# Side-chain chemistry of a minibinder against a Streptomyces primase/polymerase domain

This site posed a mixed chemical problem. An exposed strand edge offered backbone hydrogen bonds, methionine and aromatic side chains offered nonpolar surface, and acidic residues lay close by. A binder had to cover the greasy parts without stripping water from polar groups it could not pair.

The target was a DNA primase/polymerase bifunctional N-terminal domain-containing protein from Streptomyces. All structures and binding effects described here were computed, not measured.

Target sequence: MSTEEVRTHVADWLACTLPSPEEAQSEWDTGAPAMLRVGGLFDAVCIPSDVVRAAARSNGWAVIDGFLGEVLDGPVIHDPHRWFYALVPPRTTEAWRSPFARCLGGGAWLGVPRTDRTTLETSDPYWSVPLKSAGDLCSPHAVSELIDLGHRRLVEGAR

Starting binder sequence: SREEAEMTVKQAIFYFLIQHGLTVVSEEEKQSVARVAKELVAKGLTTDADAKKAVDEWAKKNRQ

This is the structural model for those sequences.
């Protein structure tokens, strides 16, 4: 399956978060992220950027993107300089206990970039780690371990 | 149509909110954006510039 075929299937799957998936395509056609409902097909863990930088021991976004792809092996959206959103299975928020990052579930809407937005070009969100296939999400355990590592390294660096 | 204009204005508002770093909104905020879009359309303020101005004013108020 080609990269473009994967991106199309992933985009179709993401759009199914909406009652009318055509709205997502319309938003992506304007060049903007699409506002997708959280809690149905995925939850999202909102990780502070400094936690991710500390975990990776890097301020270079290309290095951080590579690190996240290896550690999480799942999709991550980067809101430059602010947040990383790791996409996790729905209902992850029900068991989520970390005090260092929020897990977003039902009642939230997330600006999801078009699937071909995989590099930092502007201040707009982009895919730090793209989905490999529809529904192939991050392990909540792996995300929690990343957050714990980043927090520990922040505390050590503040000493 | 009015509905098409409201959707277009709503999408522009979300775009500019994201530019201000508001990539996540609540259900209540999502509904508020739809209401603001209807209000702007009712006033004939249907351009991207009109939406940007509304969002910029909101951002200035919330940054104080």
């Amino acid at each position: 399956m080609s990269t473009e075929e994967v991106r199309t299937h992933v985009a179709d799957w993401l759009a199914c978060t909406l009652p009318s998936p055509e709205e997502a395509q319309s938003e992506w056609d304007t060049g903007a992220p699409a506002m997708l409902r959280v809690g149905g097909l995925f939850d999202a863990v909102c990780i502070p950027s400094d936690v991710v930088r500390a975990a990776a021991r890097s301020n270079g976004w290309a290095v951080i993107d590579g690190f996240l792809g290896e550690v999480l092996d799942g999709p991550v959206i980067h809101d430059p300089h602010r947040w990383f959103y790791a996409l996790v299975p729905p209902r992850t928020t029900e068991a989520w206990r970390s005090p260092f990052a929020r897990c977003l579930g039902g009642g939230a809407w997330l600006g999801v970039p078009r699937t071909d937005r995989t590099t930092l070009e502007t201040s707009d969100p982009y895919w730090s780690v793209p989905l490999k296939s529809a529904g192939d999400l991050c392990s909540p355990h792996a995300v929690s371990e990343l957050i714990d590592l980043g927090h520990r390294r922040l505390v050590e660096g503040a000493r | 149509s009015r509905e098409e204009a409201e959707m277009t204005v709503k999408q522009a508002i979300f775009y500019f909110l994201i530019q201000h770093g508001l990539t996540v909104v609540s259900e209540e905020e999502k509904q508020s954006v739809a209401r603001v879009a209807k209000e702007l359309v009712a006033k004939g303020l249907t351009t991207d510039a009109d939406a940007k101005k509304a969002v910029d004013e909101w951002a200035k108020k919330n940054r104080q």

The 64-residue minibinder laid its first helix across target Glu27, Ala32, Pro33 and Met35. The following loop, short strand and start of the second helix paired with the backbone of target Gly111, Trp109 and Gly107. Each trial was made from, and compared with, the best design up to that point, called the parent sequence.

## Trial 1: Ser26→Arg

Ser26→Arg was predicted to impair binding. Serine, on the binder's strand, had only grazed target Gly107 and Trp109. The variant could not be placed reliably, and so slight an original contact did not explain the loss.

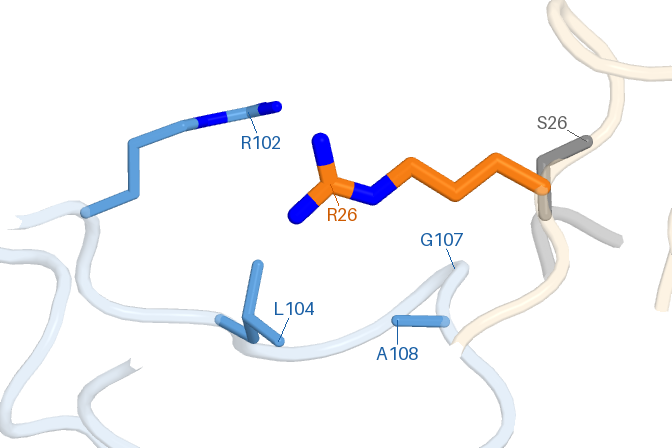
Ser26→Arg, with the old side chain in gray, the new one in orange, and target Arg102, Leu104, Gly107 and Ala108 in blue. Dashes in these pictures mark polar contacts in a single prediction; a bond that most other predictions lack is treated as absent in the text.

## Trial 2: Ile18→Met/Val25→Trp/Glu27→Met

The calculation disfavored Ile18→Met/Val25→Trp/Glu27→Met. Binder Ile18 had rested against target Pro33 and Pro125, while binder Val25 and Glu27 were hydrogen-bonded along the target's strand edge. With no dependable pose for the variant, the cost could not be traced to any one substitution.

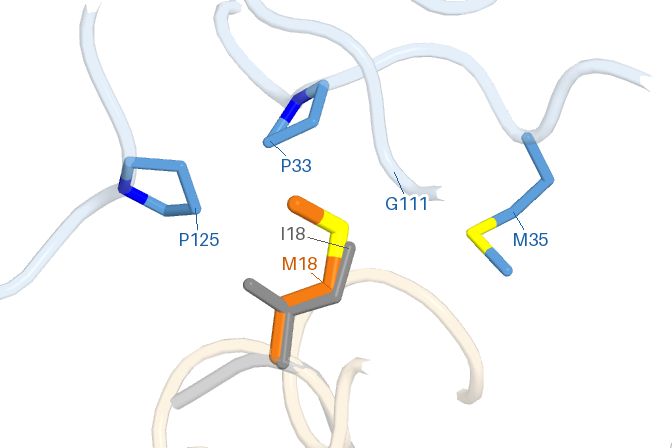
Ile18→Met, laid onto the parent sequence's pose, with target Pro33, Met35, Gly111 and Pro125.

## Trial 3: Phe14→Trp/Ile18→Phe/Gly21→Leu

Phe14→Trp/Ile18→Phe/Gly21→Leu gave a predicted loss. It enlarged the helix side chains facing target Met35, Pro33 and Pro125, and replaced a flexible loop glycine near target Asp79 and Arg82. Crowding or loop strain was plausible, but the binding geometry was uncertain.

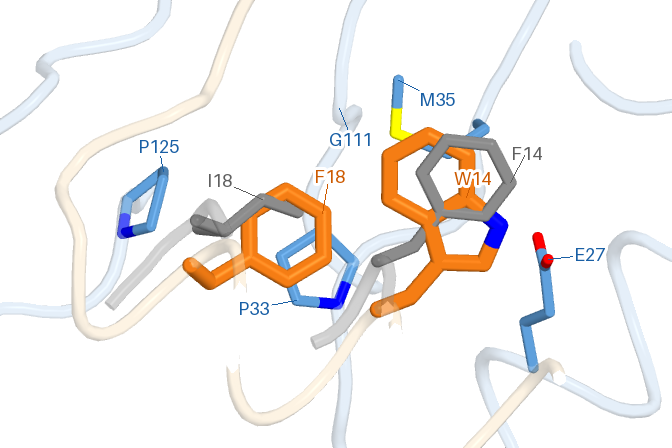
Ile18→Phe and Phe14→Trp near target Glu27, Pro33, Met35 and Pro125.

## Trial 4: Gly21→Trp/Val25→Ile/Lys30→Leu

Gly21→Trp/Val25→Ile/Lys30→Leu was inferior by the score. Binder Val25 and Lys30 had both engaged target Trp109, and no trustworthy complex showed what their replacements did. Like the preceding variant, this one lacked Gly21, which hinted that the loop preferred glycine without isolating that effect.

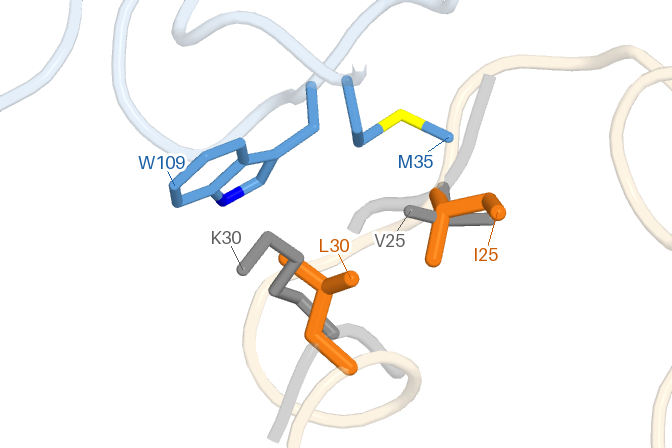
Val25→Ile and Lys30→Leu beside target Met35 and Trp109.

## Trial 5: Lys30→Tyr

Lys30→Tyr produced a large predicted gain and entered the parent sequence. Both side chains reached from the second helix to lie against target Trp109. The likely difference was the quality of that contact, since a rigid aromatic ring offers an indole a broader surface than lysine does and gives up less freedom on binding.

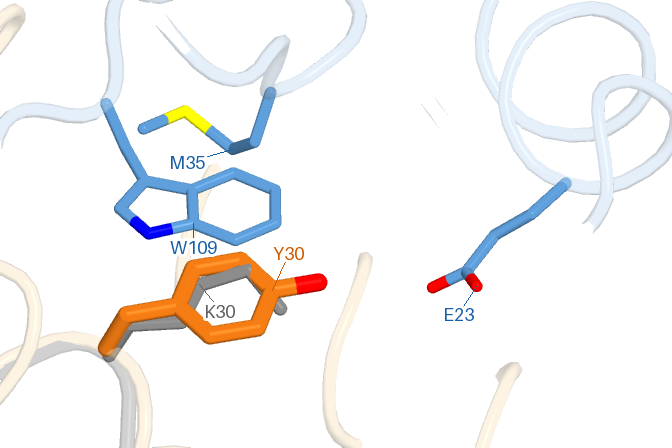
Lys30→Tyr with target Glu23, Met35 and Trp109.

## Trial 6: Phe14→Trp/Glu27→Gln

Phe14→Trp/Glu27→Gln was strongly disfavored by the calculation. Trp14 still met target Met35, and Gln27 kept the hydrogen bonds to target Gly107 and Trp109, so the contacts gave no clear explanation. The larger ring may have fitted poorly, or the second helix may have missed a stabilizing negative charge at its N-terminus.

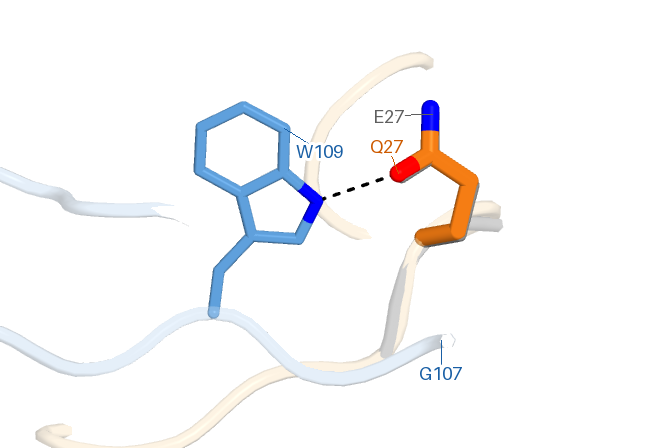
Binder Glu27→Gln beside target Gly107 and Trp109.

## Trial 7: Phe14→Pro/Val25→Leu/Tyr30→Met

A large predicted loss followed Phe14→Pro/Val25→Leu/Tyr30→Met. Each new residue touched target Met35, and binder Glu27 gained a salt bridge to target Arg37, although packing at target Glu23 and Gly107 was lost. Placing proline inside a helix and removing the aromatic rings probably outweighed the added contacts.

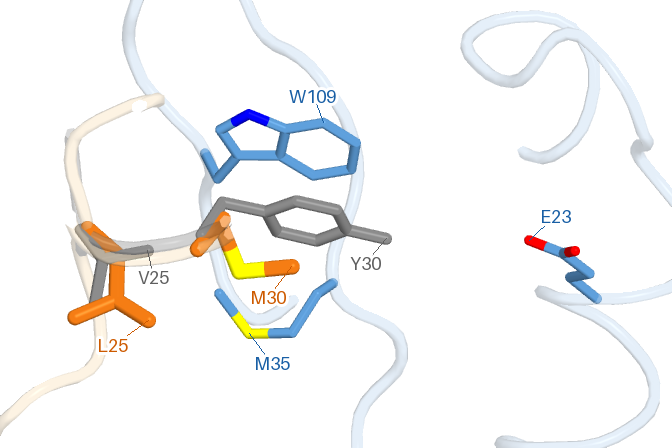
Val25→Leu and Tyr30→Met with target Glu23, Met35 and Trp109.

## Trial 8: Phe14→Arg

Phe14→Arg was predicted to impair binding severely. Arginine stayed against target Met35 and formed a salt bridge with target Glu27, while binder Met7 lost contact with target Glu23. An ion pair was apparently poor compensation for removing a nonpolar ring from the methionine.

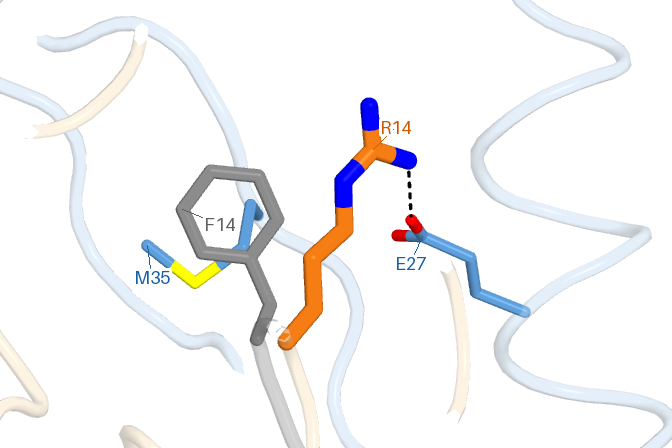
Phe14→Arg near target Glu27 and Met35.

## Trial 9: Phe14→Leu

Phe14→Leu was inferior by the score. Leucine preserved the contact with target Met35 and suits a helix, which may explain why it cost less than arginine. It lacks the flat aromatic face that associates well with methionine sulfur, however, and the parent sequence kept Phe14.

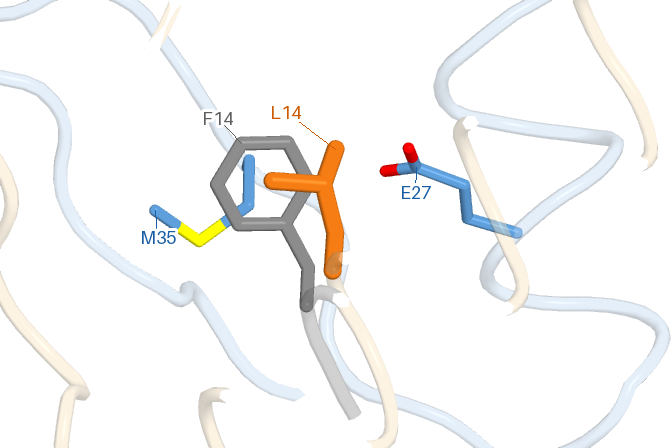
Phe14→Leu near target Glu27 and Met35.

## Trial 10: Thr23→Ala

Thr23→Ala brought a large predicted loss. This loop position retained its backbone hydrogen bond to target Gly111, but lost both its packing there and its hydrogen bond to target Asp79. Threonine seemed to matter because it filled space while giving the carboxylate a polar partner.

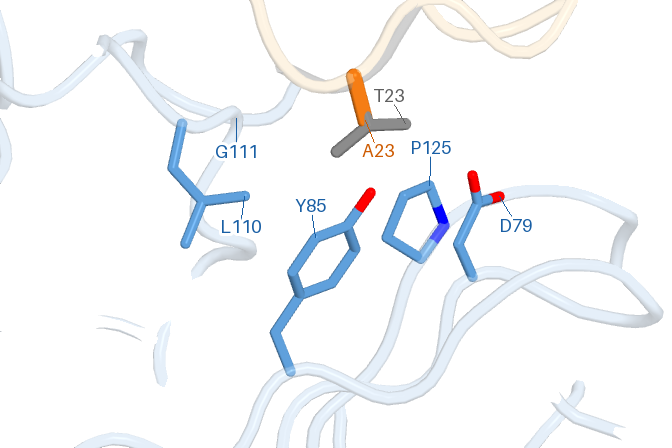
Thr23→Ala among target Asp79, Tyr85, Leu110, Gly111 and Pro125.

## Trial 11: Tyr15→Ala/Ser26→Thr

The calculation favored Tyr15→Ala/Ser26→Thr, and both substitutions were carried forward. Alanine gave up most of tyrosine's contact with target Ala32, while threonine, like serine, only brushed target Gly107 and Trp109. Binder Glu27 gained packing against that tryptophan. Alanine's preference for helices and threonine's for strands may have helped, but their effects were not separated.

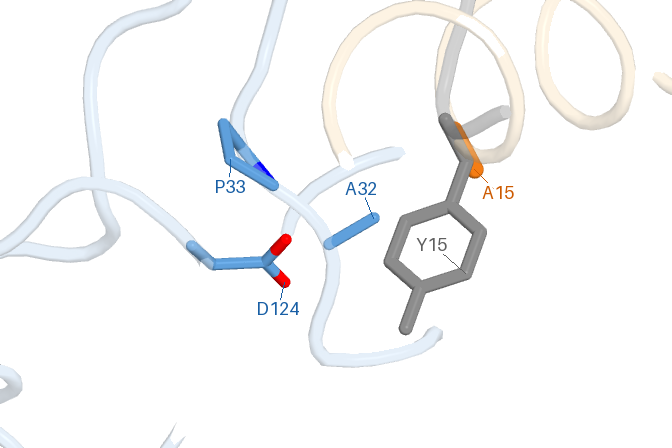
Tyr15→Ala with target Ala32, Pro33 and Asp124.

## Trial 12: Lys10→Ile/Phe14→Leu

Lys10→Ile/Phe14→Leu was far inferior by the score, and its placement on the target was unresolved. Lys10, in the binder's first helix, had formed a salt bridge with target Glu23 that isoleucine could not make. That probably added to the cost already seen for Leu14 in an earlier parent sequence.

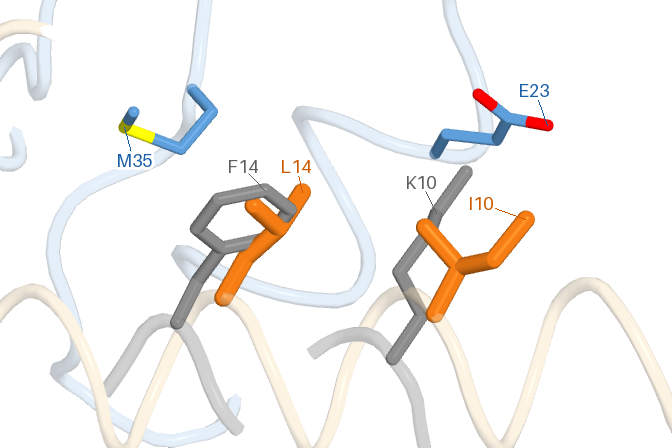
Phe14→Leu and Lys10→Ile with target Glu23 and Met35.

## Trial 13: Thr26→Gln

Thr26→Gln left predicted binding essentially unchanged, and threonine stayed. Glutamine skimmed target Ala108 as well as Gly107 and Trp109, without engaging any firmly. This strand position appeared to accept neutral polar side chains of different lengths.

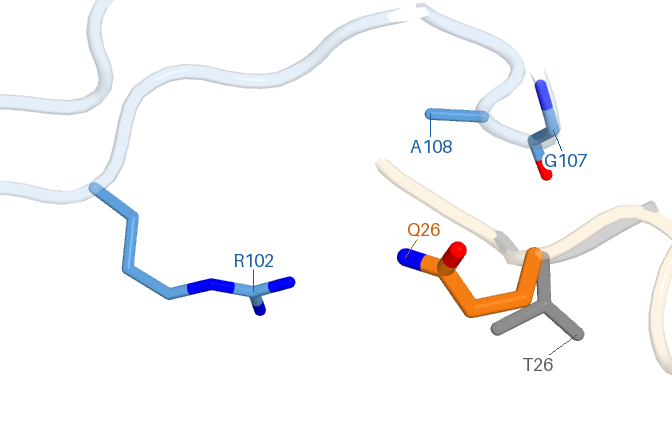
Thr26→Gln beside target Arg102, Gly107 and Ala108.

## Trial 14: Lys10→Met/Gln11→His/Glu27→Arg

The calculation heavily disfavored Lys10→Met/Gln11→His/Glu27→Arg. In the parent sequence, Lys10 paired with target Glu23, and Gln11 hydrogen-bonded to that residue's backbone and to target Ser26. The variant altered this polar network and reversed the binder's charge beside target Trp109. Either could have hurt, and no reliable model distinguished them.

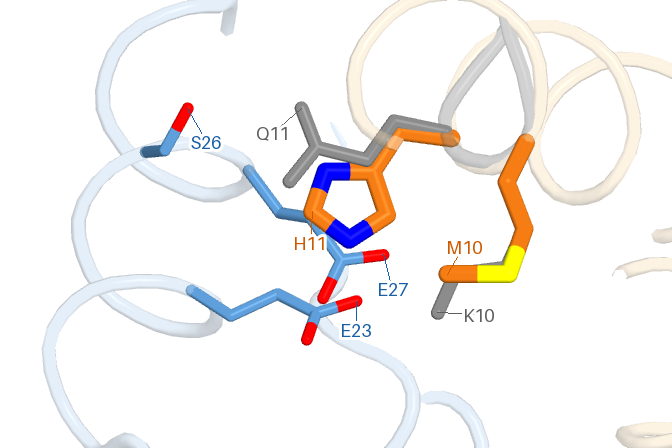
Gln11→His and Lys10→Met, laid onto the parent sequence's pose, with target Glu23, Ser26 and Glu27.

## Trial 15: Lys10→Glu/Val25→Tyr

Lys10→Glu/Val25→Tyr was predicted to impair binding greatly. Tyr25 kept the backbone pairing with target Trp109 and reached target Met35, but Glu10 made no lasting contact and binder Met7 left target Glu23. Replacing the salt bridge to Glu23 with like charges was a plausible cause, although a cost from tyrosine could not be excluded.

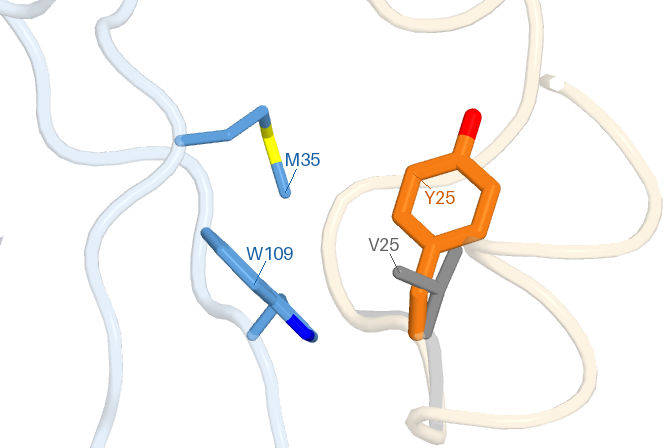
Val25→Tyr beside target Met35 and Trp109.

## Trial 16: Thr23→Tyr

Thr23→Tyr resulted in a predicted loss. The ring spread across target Asp79, Tyr85, Leu110, Gly111 and Pro125, and the backbone pairing survived, but the hydrogen bond to Asp79 did not. Extra packing may have softened the penalty seen with alanine without replacing threonine's well-placed hydroxyl.

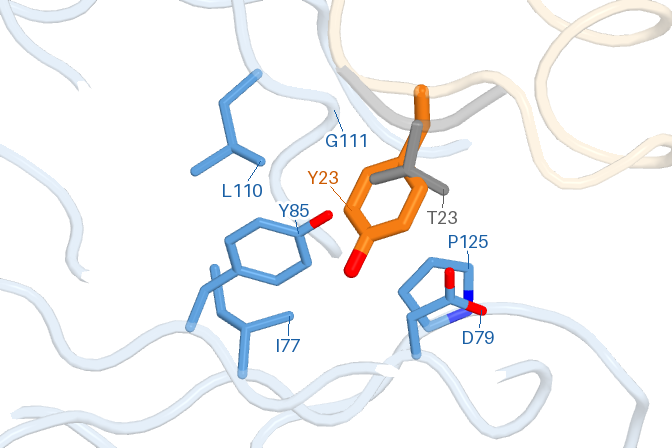
Thr23→Tyr among target Ile77, Asp79, Tyr85, Leu110, Gly111 and Pro125.

## Trial 17: Gly21→Asn/Thr23→Met/Val24→Phe

Gly21→Asn/Thr23→Met/Val24→Phe was markedly inferior by the score. Asn21 gained a hydrogen bond to target Arg82, while Met23 packed broadly but lost the one to target Asp79. On the strand, Phe24 kept target Leu104 and traded Tyr85 for Arg102 and Leu110. The loss fitted the other Thr23 replacements, though its companions may have contributed.

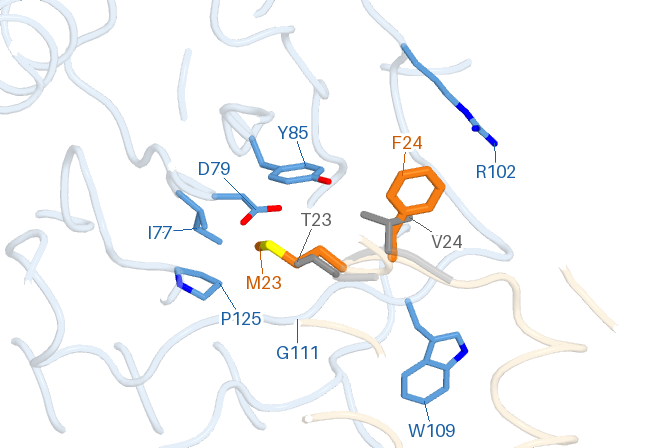
Thr23→Met and Val24→Phe with target residues including Asp79, Tyr85, Arg102 and Pro125.

## Trial 18: Met7→Arg

Met7→Arg was about neutral in the calculation and was not retained. Both side chains leaned from the first helix onto target Glu23. Arginine formed no salt bridge, suggesting that its long chain simply stood in for methionine.

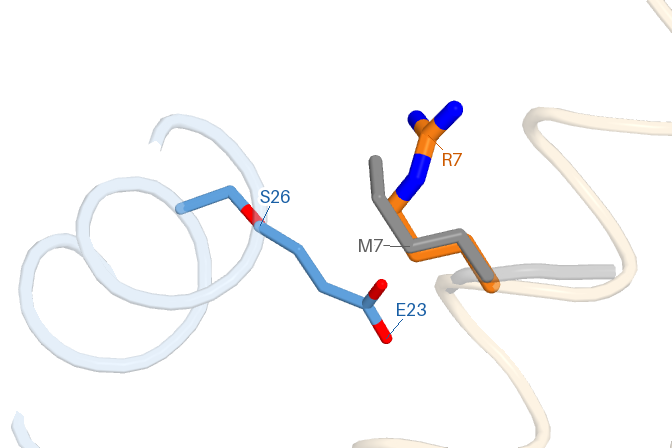
Met7→Arg near target Glu23 and Ser26.

## Trial 19: His20→Lys/Val25→Phe/Val55→Ala

His20→Lys/Val25→Phe/Val55→Ala was predicted to improve binding and became the parent sequence. Phe25 added contact with target Met35 while keeping the backbone bond to target Trp109. Lys20 scarcely reached target His81, and Ala55, in the third helix, had no stable target contact. Binder Ile18 and Glu27 lost some packing. The new ring was the most obvious candidate for the gain, but it was never tested alone.

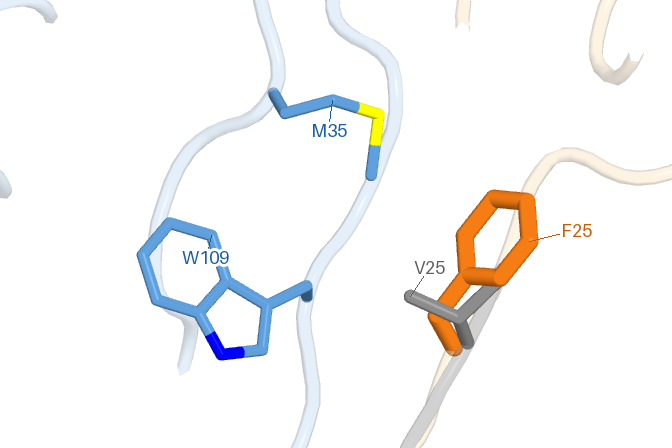
Val25→Phe beside target Met35 and Trp109.

## The resulting design

The best design was that of trial 19, which carried Tyr15→Ala/His20→Lys/Val25→Phe/Ser26→Thr/Lys30→Tyr/Val55→Ala. It was far superior to the start by the score, and its interface was predicted with confidence.

Final binder sequence: SREEAEMTVKQAIFAFLIQKGLTVFTEEEYQSVARVAKELVAKGLTTDADAKKAADEWAKKNRQ

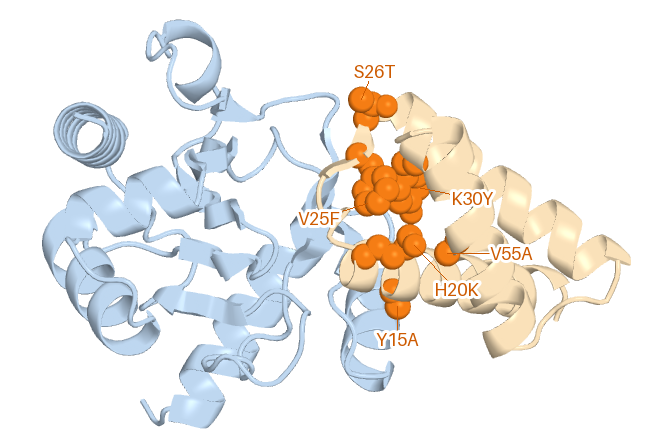
The final complex, with the target in pale blue, the binder in pale orange and the side chains that differ from the start as orange spheres.

## What this target wanted from a binder

The predictions favored aromatic cover for target Met35 and Trp109. Binder Phe14, Phe25 and Tyr30 gathered around the methionine, with Tyr30 also against the tryptophan. Single substitutions supported phenylalanine at 14 and tyrosine at 30, whereas the evidence for Phe25 came only from a combination.

The preferred designs also kept the backbone of binder positions 23, 25 and 27 paired with target Gly111, Trp109 and Gly107. Position 23 did best with threonine, whose hydroxyl reached target Asp79. Less direct evidence supported a positive Lys10 opposite target Glu23, a hydrogen-bonding Gln11 by target Ser26, and retention of binder Gly21 and Glu27. Compact nonpolar side chains remained at binder Ile18, against target Pro33 and Pro125, and at Val24, against target Tyr85 and Leu104. Binder positions 7, 15 and 26 allowed more variation, although arginine at 26 was disfavored.

The calculations argued against replacing Phe14 or Thr23, and against combinations that removed the charge of Lys10. Added contacts were a poor guide by themselves, since variants with new salt bridges or broader packing were still predicted to bind less well when they sacrificed a well-matched ring or hydroxyl.